# Nanobody edits against ribosomal protein bL21

The target is large ribosomal subunit protein bL21 from Clostridia.

Target sequence: MYAVVVTGGKQYKVQEGDTLYIEKLNAEPGQKVELTEVLLVEKDGQVKVGTPKVEGAKIVLDVVRHGKGQKIIVFKYKPKKNYRRKKGHRQPFTQVVVEKIEA

Starting nanobody, numbered sequentially: EVKLVESGGGLVQPGGSLRLSCAASGFTFRVYSMGWYRQTPGKQRDLVADIDKDGSTNYGDSVKGRFTISRDNTKNTVYLQMNSLKPEDTAVYYCARLVKDPGYIVSYWGQGTQVTVSS

Predicted structure:
């Protein structure tokens, strides 16, 4: 059983138990989040294709943690030729587990 | 709320056996990997065994061939069968819920159960 779901403007092919790194959600670790923009569900060889969404389908996510990509800190001194700056800020993400696919 | 409750610890003589149980609630047990860890005073918690959602297992080198991890998804329970126990197996044993993140991270810990191997 798998589904194709949209979150944060991106599509993910998911199965129950998958760990995903998705666009940051506004939820705390340990909370559940439901995604309803489900484009496709496969179960027992049977495929339901949304037009545009599969009605009644949802994905339950367990929020594990939030994070960011690798950070590189470079200092630039002002003024003149020597200055320090902070740089290297990656996109925020939320790590989730696909706890259930309901279709 | 997630709960992990260990049981089955105790005092046993060298060469003896114990079976630990971890009853899980508050989450969809069947989709998570589970593990057993152990800790002696002043040391970090060490992996004893883990089992994924499909039943694939992994063991620490010092327990291979003596310990067996298993799970029962109908009872939301993970087990650790410990045979041929040695004094060096003395530790607090913790049940853990695991999330895959290049390797595993522990998302929840149990309270622990003491295992003491002594004559």

All structures and binding effects described here are predictions, and none has been measured.

## Thr28→Val/Val31→Leu

In the binder's CDR1, Thr28 rests against target Glu99 and makes a backbone hydrogen bond to it, while Val31 touches target Glu16 and Gly17. On a quick pass, the pair is predicted to help binding, and this mutant becomes the parent.

Val28 stays against Glu99 without the hydrogen bond, and Leu31 spans Gly17 and Glu99. Binder Gly26 gains a backbone hydrogen bond to target Lys32, while binder Tyr32 loses its bond to target Asp62. Leucine's longer reach may help, but neither edit is tested alone.

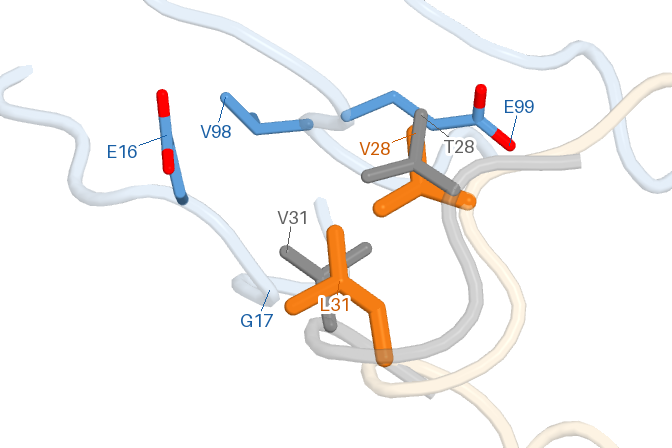
Val31→Leu and Thr28→Val, with old side chains gray, new ones orange, and target Glu16, Gly17 and Glu99 blue. In every panel, a dashed line is a polar contact in that particular model; the text counts only contacts that most of the models share.

## Leu31→Ile/Asp101→Tyr

Leu31 contacts target Gly17 and Glu99. In CDR3, Asp101 forms a salt bridge with target Arg65, hydrogen-bonds to Tyr21 and touches Gln95. It seems from the prediction that this mutant binds far less strongly than the parent.

No reliable pose emerges. Tyrosine removes the charge that pairs with Arg65 and adds bulk, though isoleucine could also contribute.

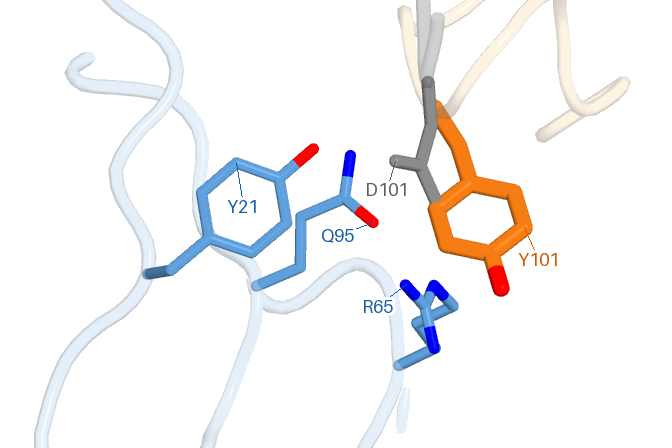
Asp101→Tyr beside target Tyr21, Arg65 and Gln95.

## Lys100→Ser/Asp101→Lys

In CDR3, Lys100 only grazes target Thr19, Tyr21 and Gln95, while Asp101 pairs with target Arg65. These edits make predicted binding much weaker.

Ser100 is just as peripheral, and Lys101 loses both the salt bridge and the hydrogen bond to Tyr21. A positive charge is probably a poor match for Arg65.

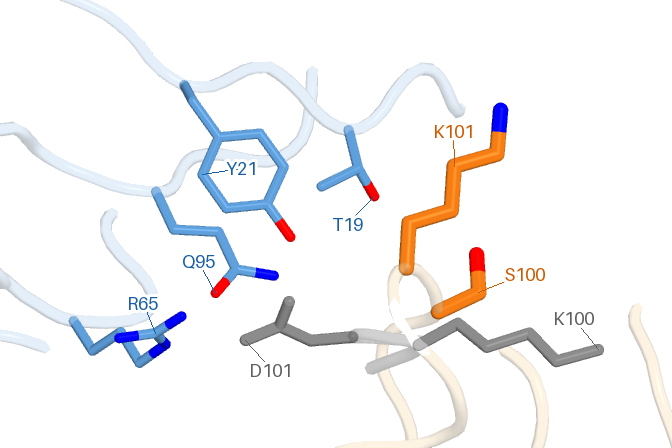
Asp101→Lys and Lys100→Ser with target Thr19, Tyr21, Arg65 and Gln95.

## Arg97→Lys/Asp101→Ser

Both CDR3 residues form salt bridges, Arg97 with target Asp62 and Asp101 with target Arg65. The mutant is expected to bind less avidly than the parent.

Lys97 keeps its bridge, and Ser101 hydrogen-bonds to target Arg65 and Gln95. These neutral bonds may partly replace the charge pair, which would explain a milder loss than with tyrosine or lysine at 101.

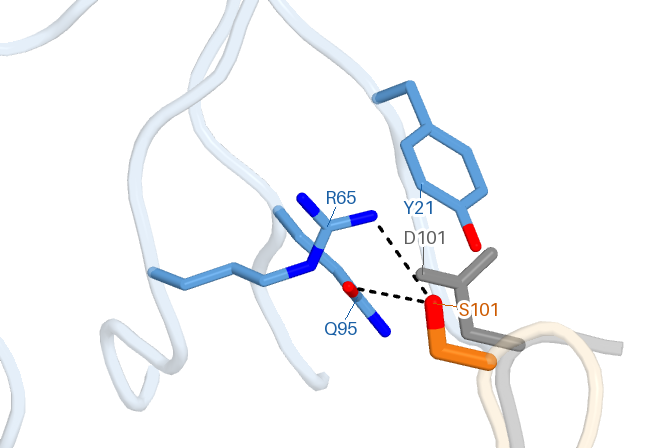
Asp101→Ser with target Tyr21, Arg65 and Gln95.

## Val28→Thr/Asp101→Tyr

Val28 lies against target Glu99, and Asp101 sits among target Tyr21, Arg65 and Gln95. A quick look at the prediction suggests that the pair hurts binding badly.

The binder cannot be placed with confidence. Since the starting design accommodates Thr28, suspicion falls mainly on Tyr101, although it is not isolated.

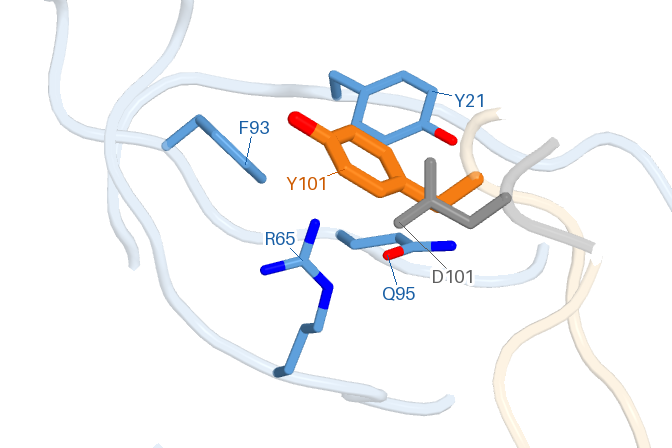
Asp101→Tyr near target Tyr21, Arg65, Phe93 and Gln95.

## Leu31→Ile/Val99→Thr

Leu31 meets target Gly17 and Glu99, while Val99 in the binder's CDR3 covers target Val64 and Val97. As modelled, this mutant seems to bind far less strongly than the parent.

Its contacts are uncertain. Threonine would bring a hydroxyl onto a hydrophobic patch, and isoleucine branches closer to the backbone than leucine. Either could spoil the fit.

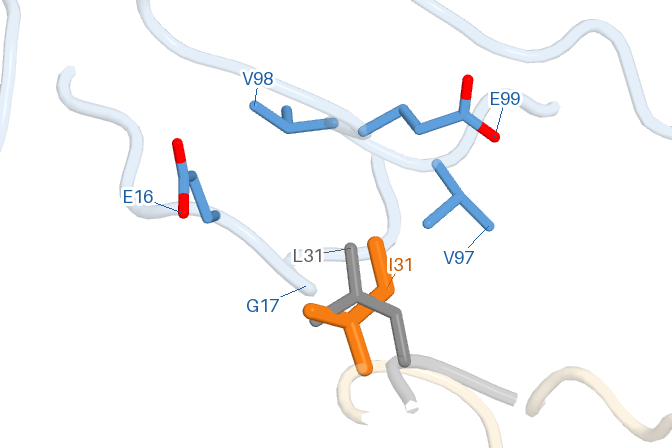
Leu31→Ile with target Glu16, Gly17, Val97 and Glu99.

## Leu31→Val/Asp101→Pro

Leu31 reaches target Glu99, and Asp101 bonds to target Tyr21 and Arg65. The edits make computed binding much weaker.

Val31 falls back to target Glu16 and Gly17, and Pro101 merely brushes target Tyr21 and Gln95. Proline cannot supply the salt bridge and constrains the loop, which probably compounds the shorter reach at 31.

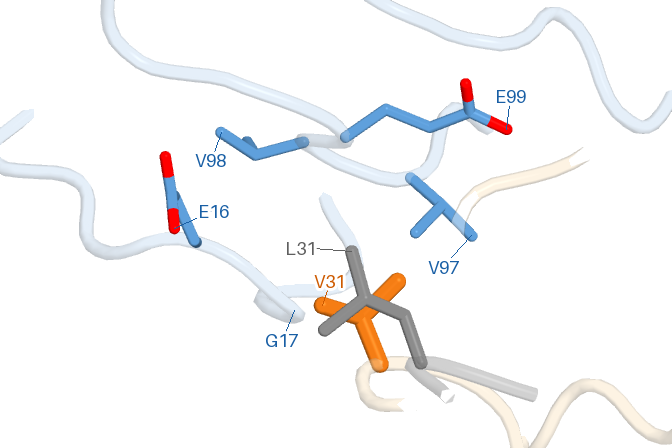
Leu31→Val with target Glu16, Gly17, Val97 and Glu99.

## Ile105→Val/Tyr108→Arg

Late in CDR3, Ile105 skims target Val64, Arg65 and Gln95, and Tyr108 lies on target Gly30. The mutant is expected to bind about as well as the parent, which is kept.

Val105 only grazes Arg65, and Arg108 only grazes Gly30. These positions may contribute little in this pose, or the edits may offset each other.

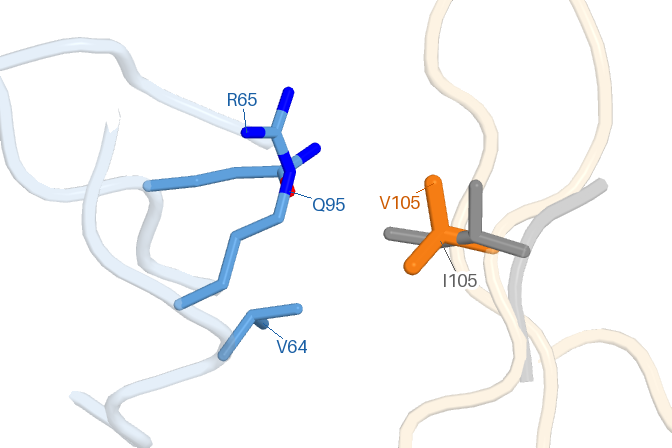
Ile105→Val beside target Val64, Arg65 and Gln95.

## Leu31→Val/Ser107→Asp

Leu31 touches target Gly17 and Glu99, and Ser107 in CDR3 makes slight contact with target Val64. At first pass, the pair is predicted to hurt binding.

Val31 again trades Glu99 for target Glu16, and Asp107 lands near target Asp62. Repulsion between these aspartates and the loss of leucine's reach are both plausible causes.

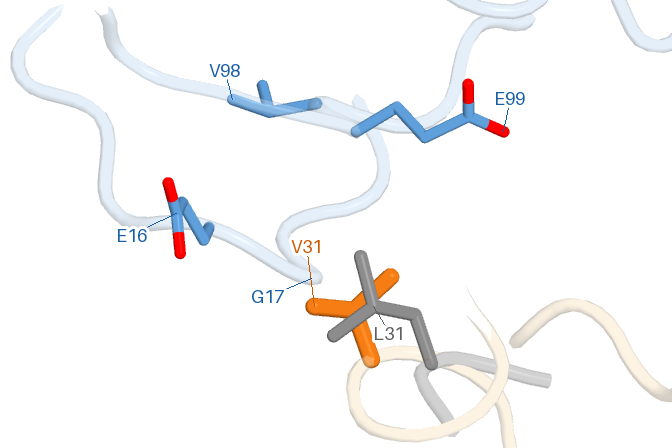
Leu31→Val near target Glu16, Gly17, Val98 and Glu99.

## Val28→His/Leu31→Tyr

Both CDR1 residues lean on target Glu99, and Leu31 also meets target Gly17. It appears from the prediction that this mutant binds far less strongly than the parent.

There is no dependable pose to inspect. Two aromatic rings may be too bulky for the space around Glu99.

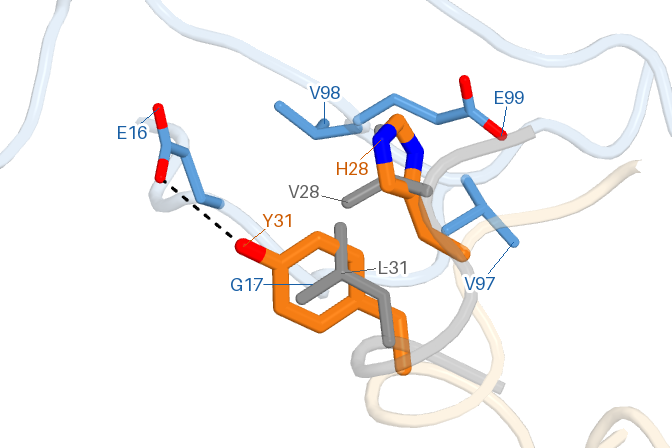
Leu31→Tyr and Val28→His with target Glu16, Gly17, Val97 and Glu99.

## Gly26→Asp/Tyr32→Phe

In CDR1, Gly26 makes a backbone hydrogen bond to target Lys32. Binder Tyr32 contacts target Val97 and Glu99, hydrogen-bonding to the latter. The edits make predicted binding stronger, and this mutant becomes the parent.

The pose shifts. Asp26 keeps the backbone bond, and Phe32 settles on target Val64 and Val97. In the framework, Glu1 now touches target Gln31, and Val2 forms a backbone-to-backbone hydrogen bond with target Gly30. Binder Arg30 loses its salt bridge to target Glu16, and binder Leu31 leaves Glu99. Removing the hydroxyl may suit the ring to the valine patch, while Asp26 may complement the charge of Lys32. Their shares cannot be separated.

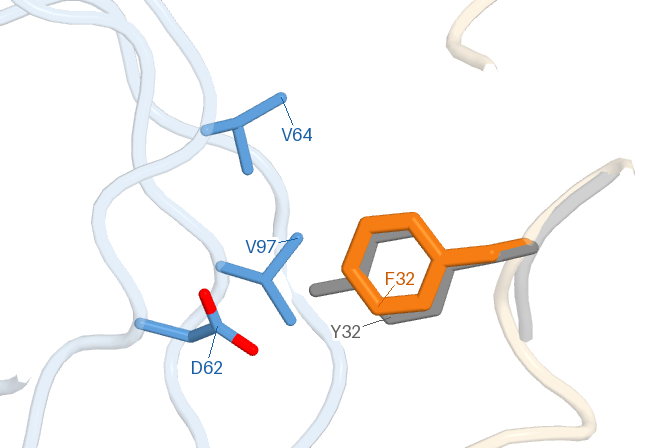
Tyr32→Phe with target Asp62, Val64 and Val97, the old binder laid onto the new pose.

## Phe32→Met/Ser107→Gly

Phe32 covers target Val64 and Val97. In the new parent, Ser107 touches Val64 and hydrogen-bonds to its backbone. The mutant is expected to bind far less avidly than the parent.

No trustworthy pose results. Methionine lacks the flat ring and glycine lacks the hydroxyl, so both may loosen the hold around Val64.

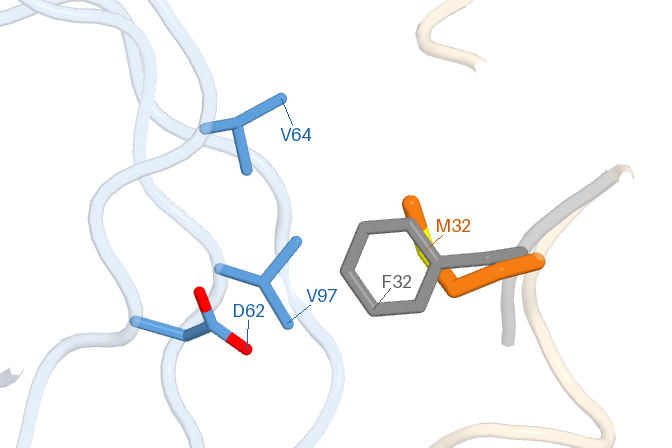
Phe32→Met laid onto the parent's pose, with target Asp62, Val64 and Val97.

## Arg97→Val/Tyr108→Ala

Arg97 pairs with target Asp62 and hydrogen-bonds to the backbone of target Val63, while Tyr108 rests on target Gly30. On a quick pass, these edits are predicted to hurt binding severely.

The binder's placement is unresolved. Valine's side chain can make neither polar interaction, and alanine probably falls short of Gly30.

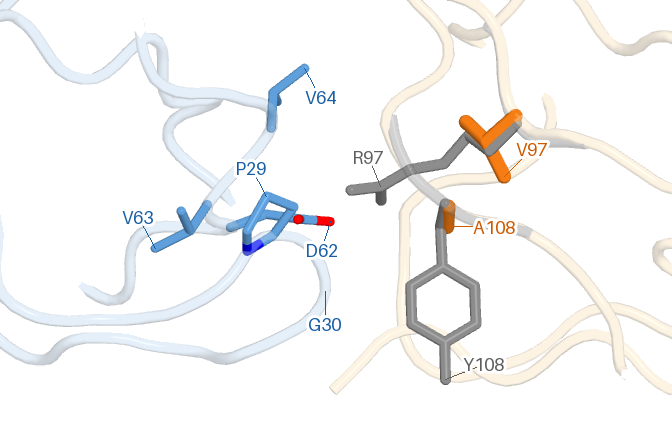
Arg97→Val and Tyr108→Ala laid onto the parent's pose, with target Gly30, Asp62 and Val63.

## Val28→His/Phe32→Tyr

Val28 contacts target Glu99, and Phe32 sits on target Val64 and Val97. As computed, this mutant seems to bind far less strongly than the parent.

It has no well-defined pose. Histidine may crowd Glu99, and the restored hydroxyl may suit the shifted interface poorly, although earlier parents accommodate Tyr32.

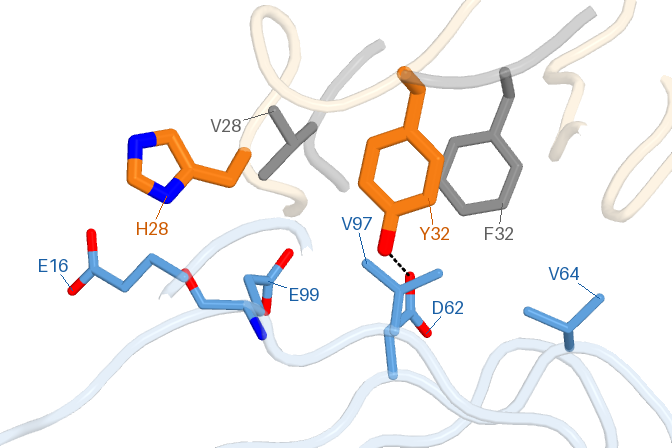
Phe32→Tyr and Val28→His with target Asp62, Val64, Val97 and Glu99.

## Phe27→Tyr/Tyr108→Gly

Phe27 in CDR1 lightly touches target Lys32, Asp62 and Glu99, and Tyr108 covers target Gly30. The edits make modelled binding much weaker.

No pose is reliable, and Phe27's slight contacts explain little. Glycine may cost both the Gly30 contact and some CDR3 rigidity.

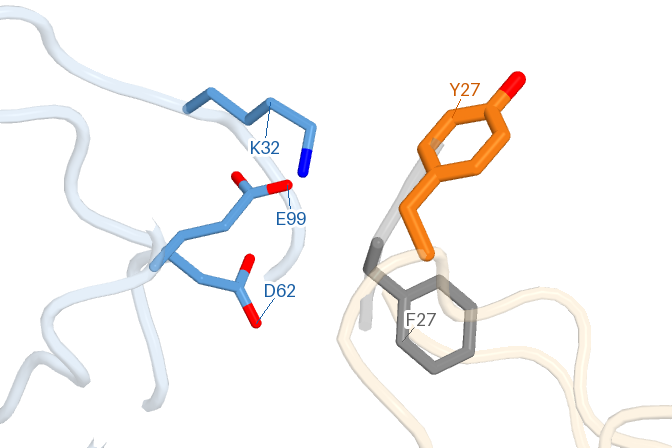
Phe27→Tyr beside target Lys32, Asp62 and Glu99.

## Asp101→Phe/Ser107→Tyr

Asp101 pairs with target Arg65, and Ser107 bonds to the backbone of target Val64. The mutant is predicted to bind far less avidly than the parent.

The binder adopts a different pose, with Phe101 on target Asn26 and Tyr107 hydrogen-bonding to target Gln31 and Glu34. The large rings probably cannot fit where the small polar residues sit, and the new contacts apparently fail to compensate.

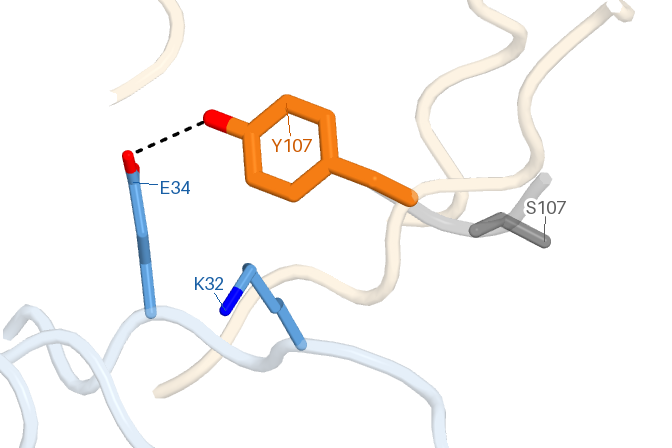
Ser107→Tyr with target Lys32 and Glu34, the old binder laid onto the new pose.

## Leu31→Gln/Tyr108→Thr

Leu31 now only brushes target Gly17 and Val97, while Tyr108 lies on target Gly30. A quick look at the prediction suggests that the pair hurts binding greatly.

Binder Gln31 touches Gly17 and hydrogen-bonds to its backbone, but Thr108 scarcely reaches target Pro29 and Gly30. Losing the ring may matter, though the contacts do not explain so large a drop.

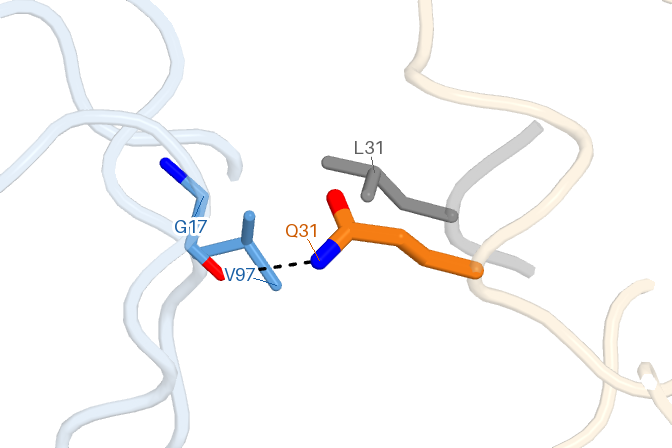
Leu31→Gln with target Gly17 and Val97.

## Gly26→Asp/Thr28→Val/Val31→Leu/Tyr32→Phe

The best design carries these four edits. It is predicted to bind far better than the starting nanobody, with a confidently modelled interface.

Final sequence: EVKLVESGGGLVQPGGSLRLSCAASDFVFRLFSMGWYRQTPGKQRDLVADIDKDGSTNYGDSVKGRFTISRDNTKNTVYLQMNSLKPEDTAVYYCARLVKDPGYIVSYWGQGTQVTVSS

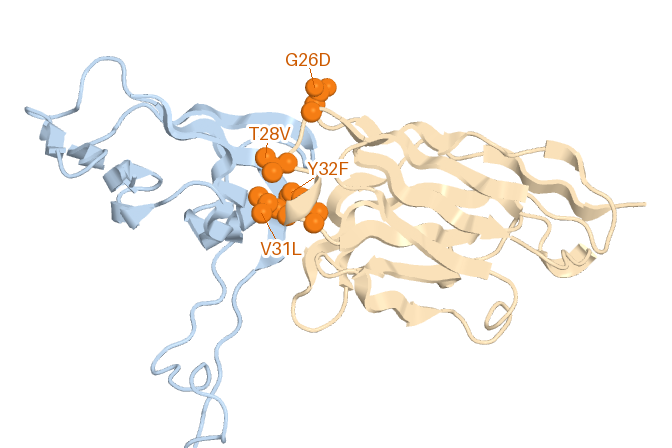
The final complex, with the target pale blue, the binder pale orange and side chains that differ from the start as orange spheres.

The predictions favor hydrophobic cover for target Val64 and Val97, supplied by binder Phe32 with help from Val99. Around it they favor complementary charges, with binder Arg97 against target Asp62 and binder Asp101 against target Arg65. A small polar Ser107 bonds to the target backbone, and Tyr108 joins framework Val2 at target Gly30. CDR1 does best with aliphatic Val28 and Leu31 alongside Asp26.

Because the edits come in pairs, preferences at single positions remain inferences. The predictions argue against removing either salt bridge, adding polarity over the valine patch, placing rings at binder positions 28 and 31, or putting an acidic or bulky residue at 107. In the final pose, they also disfavor small replacements for Tyr108.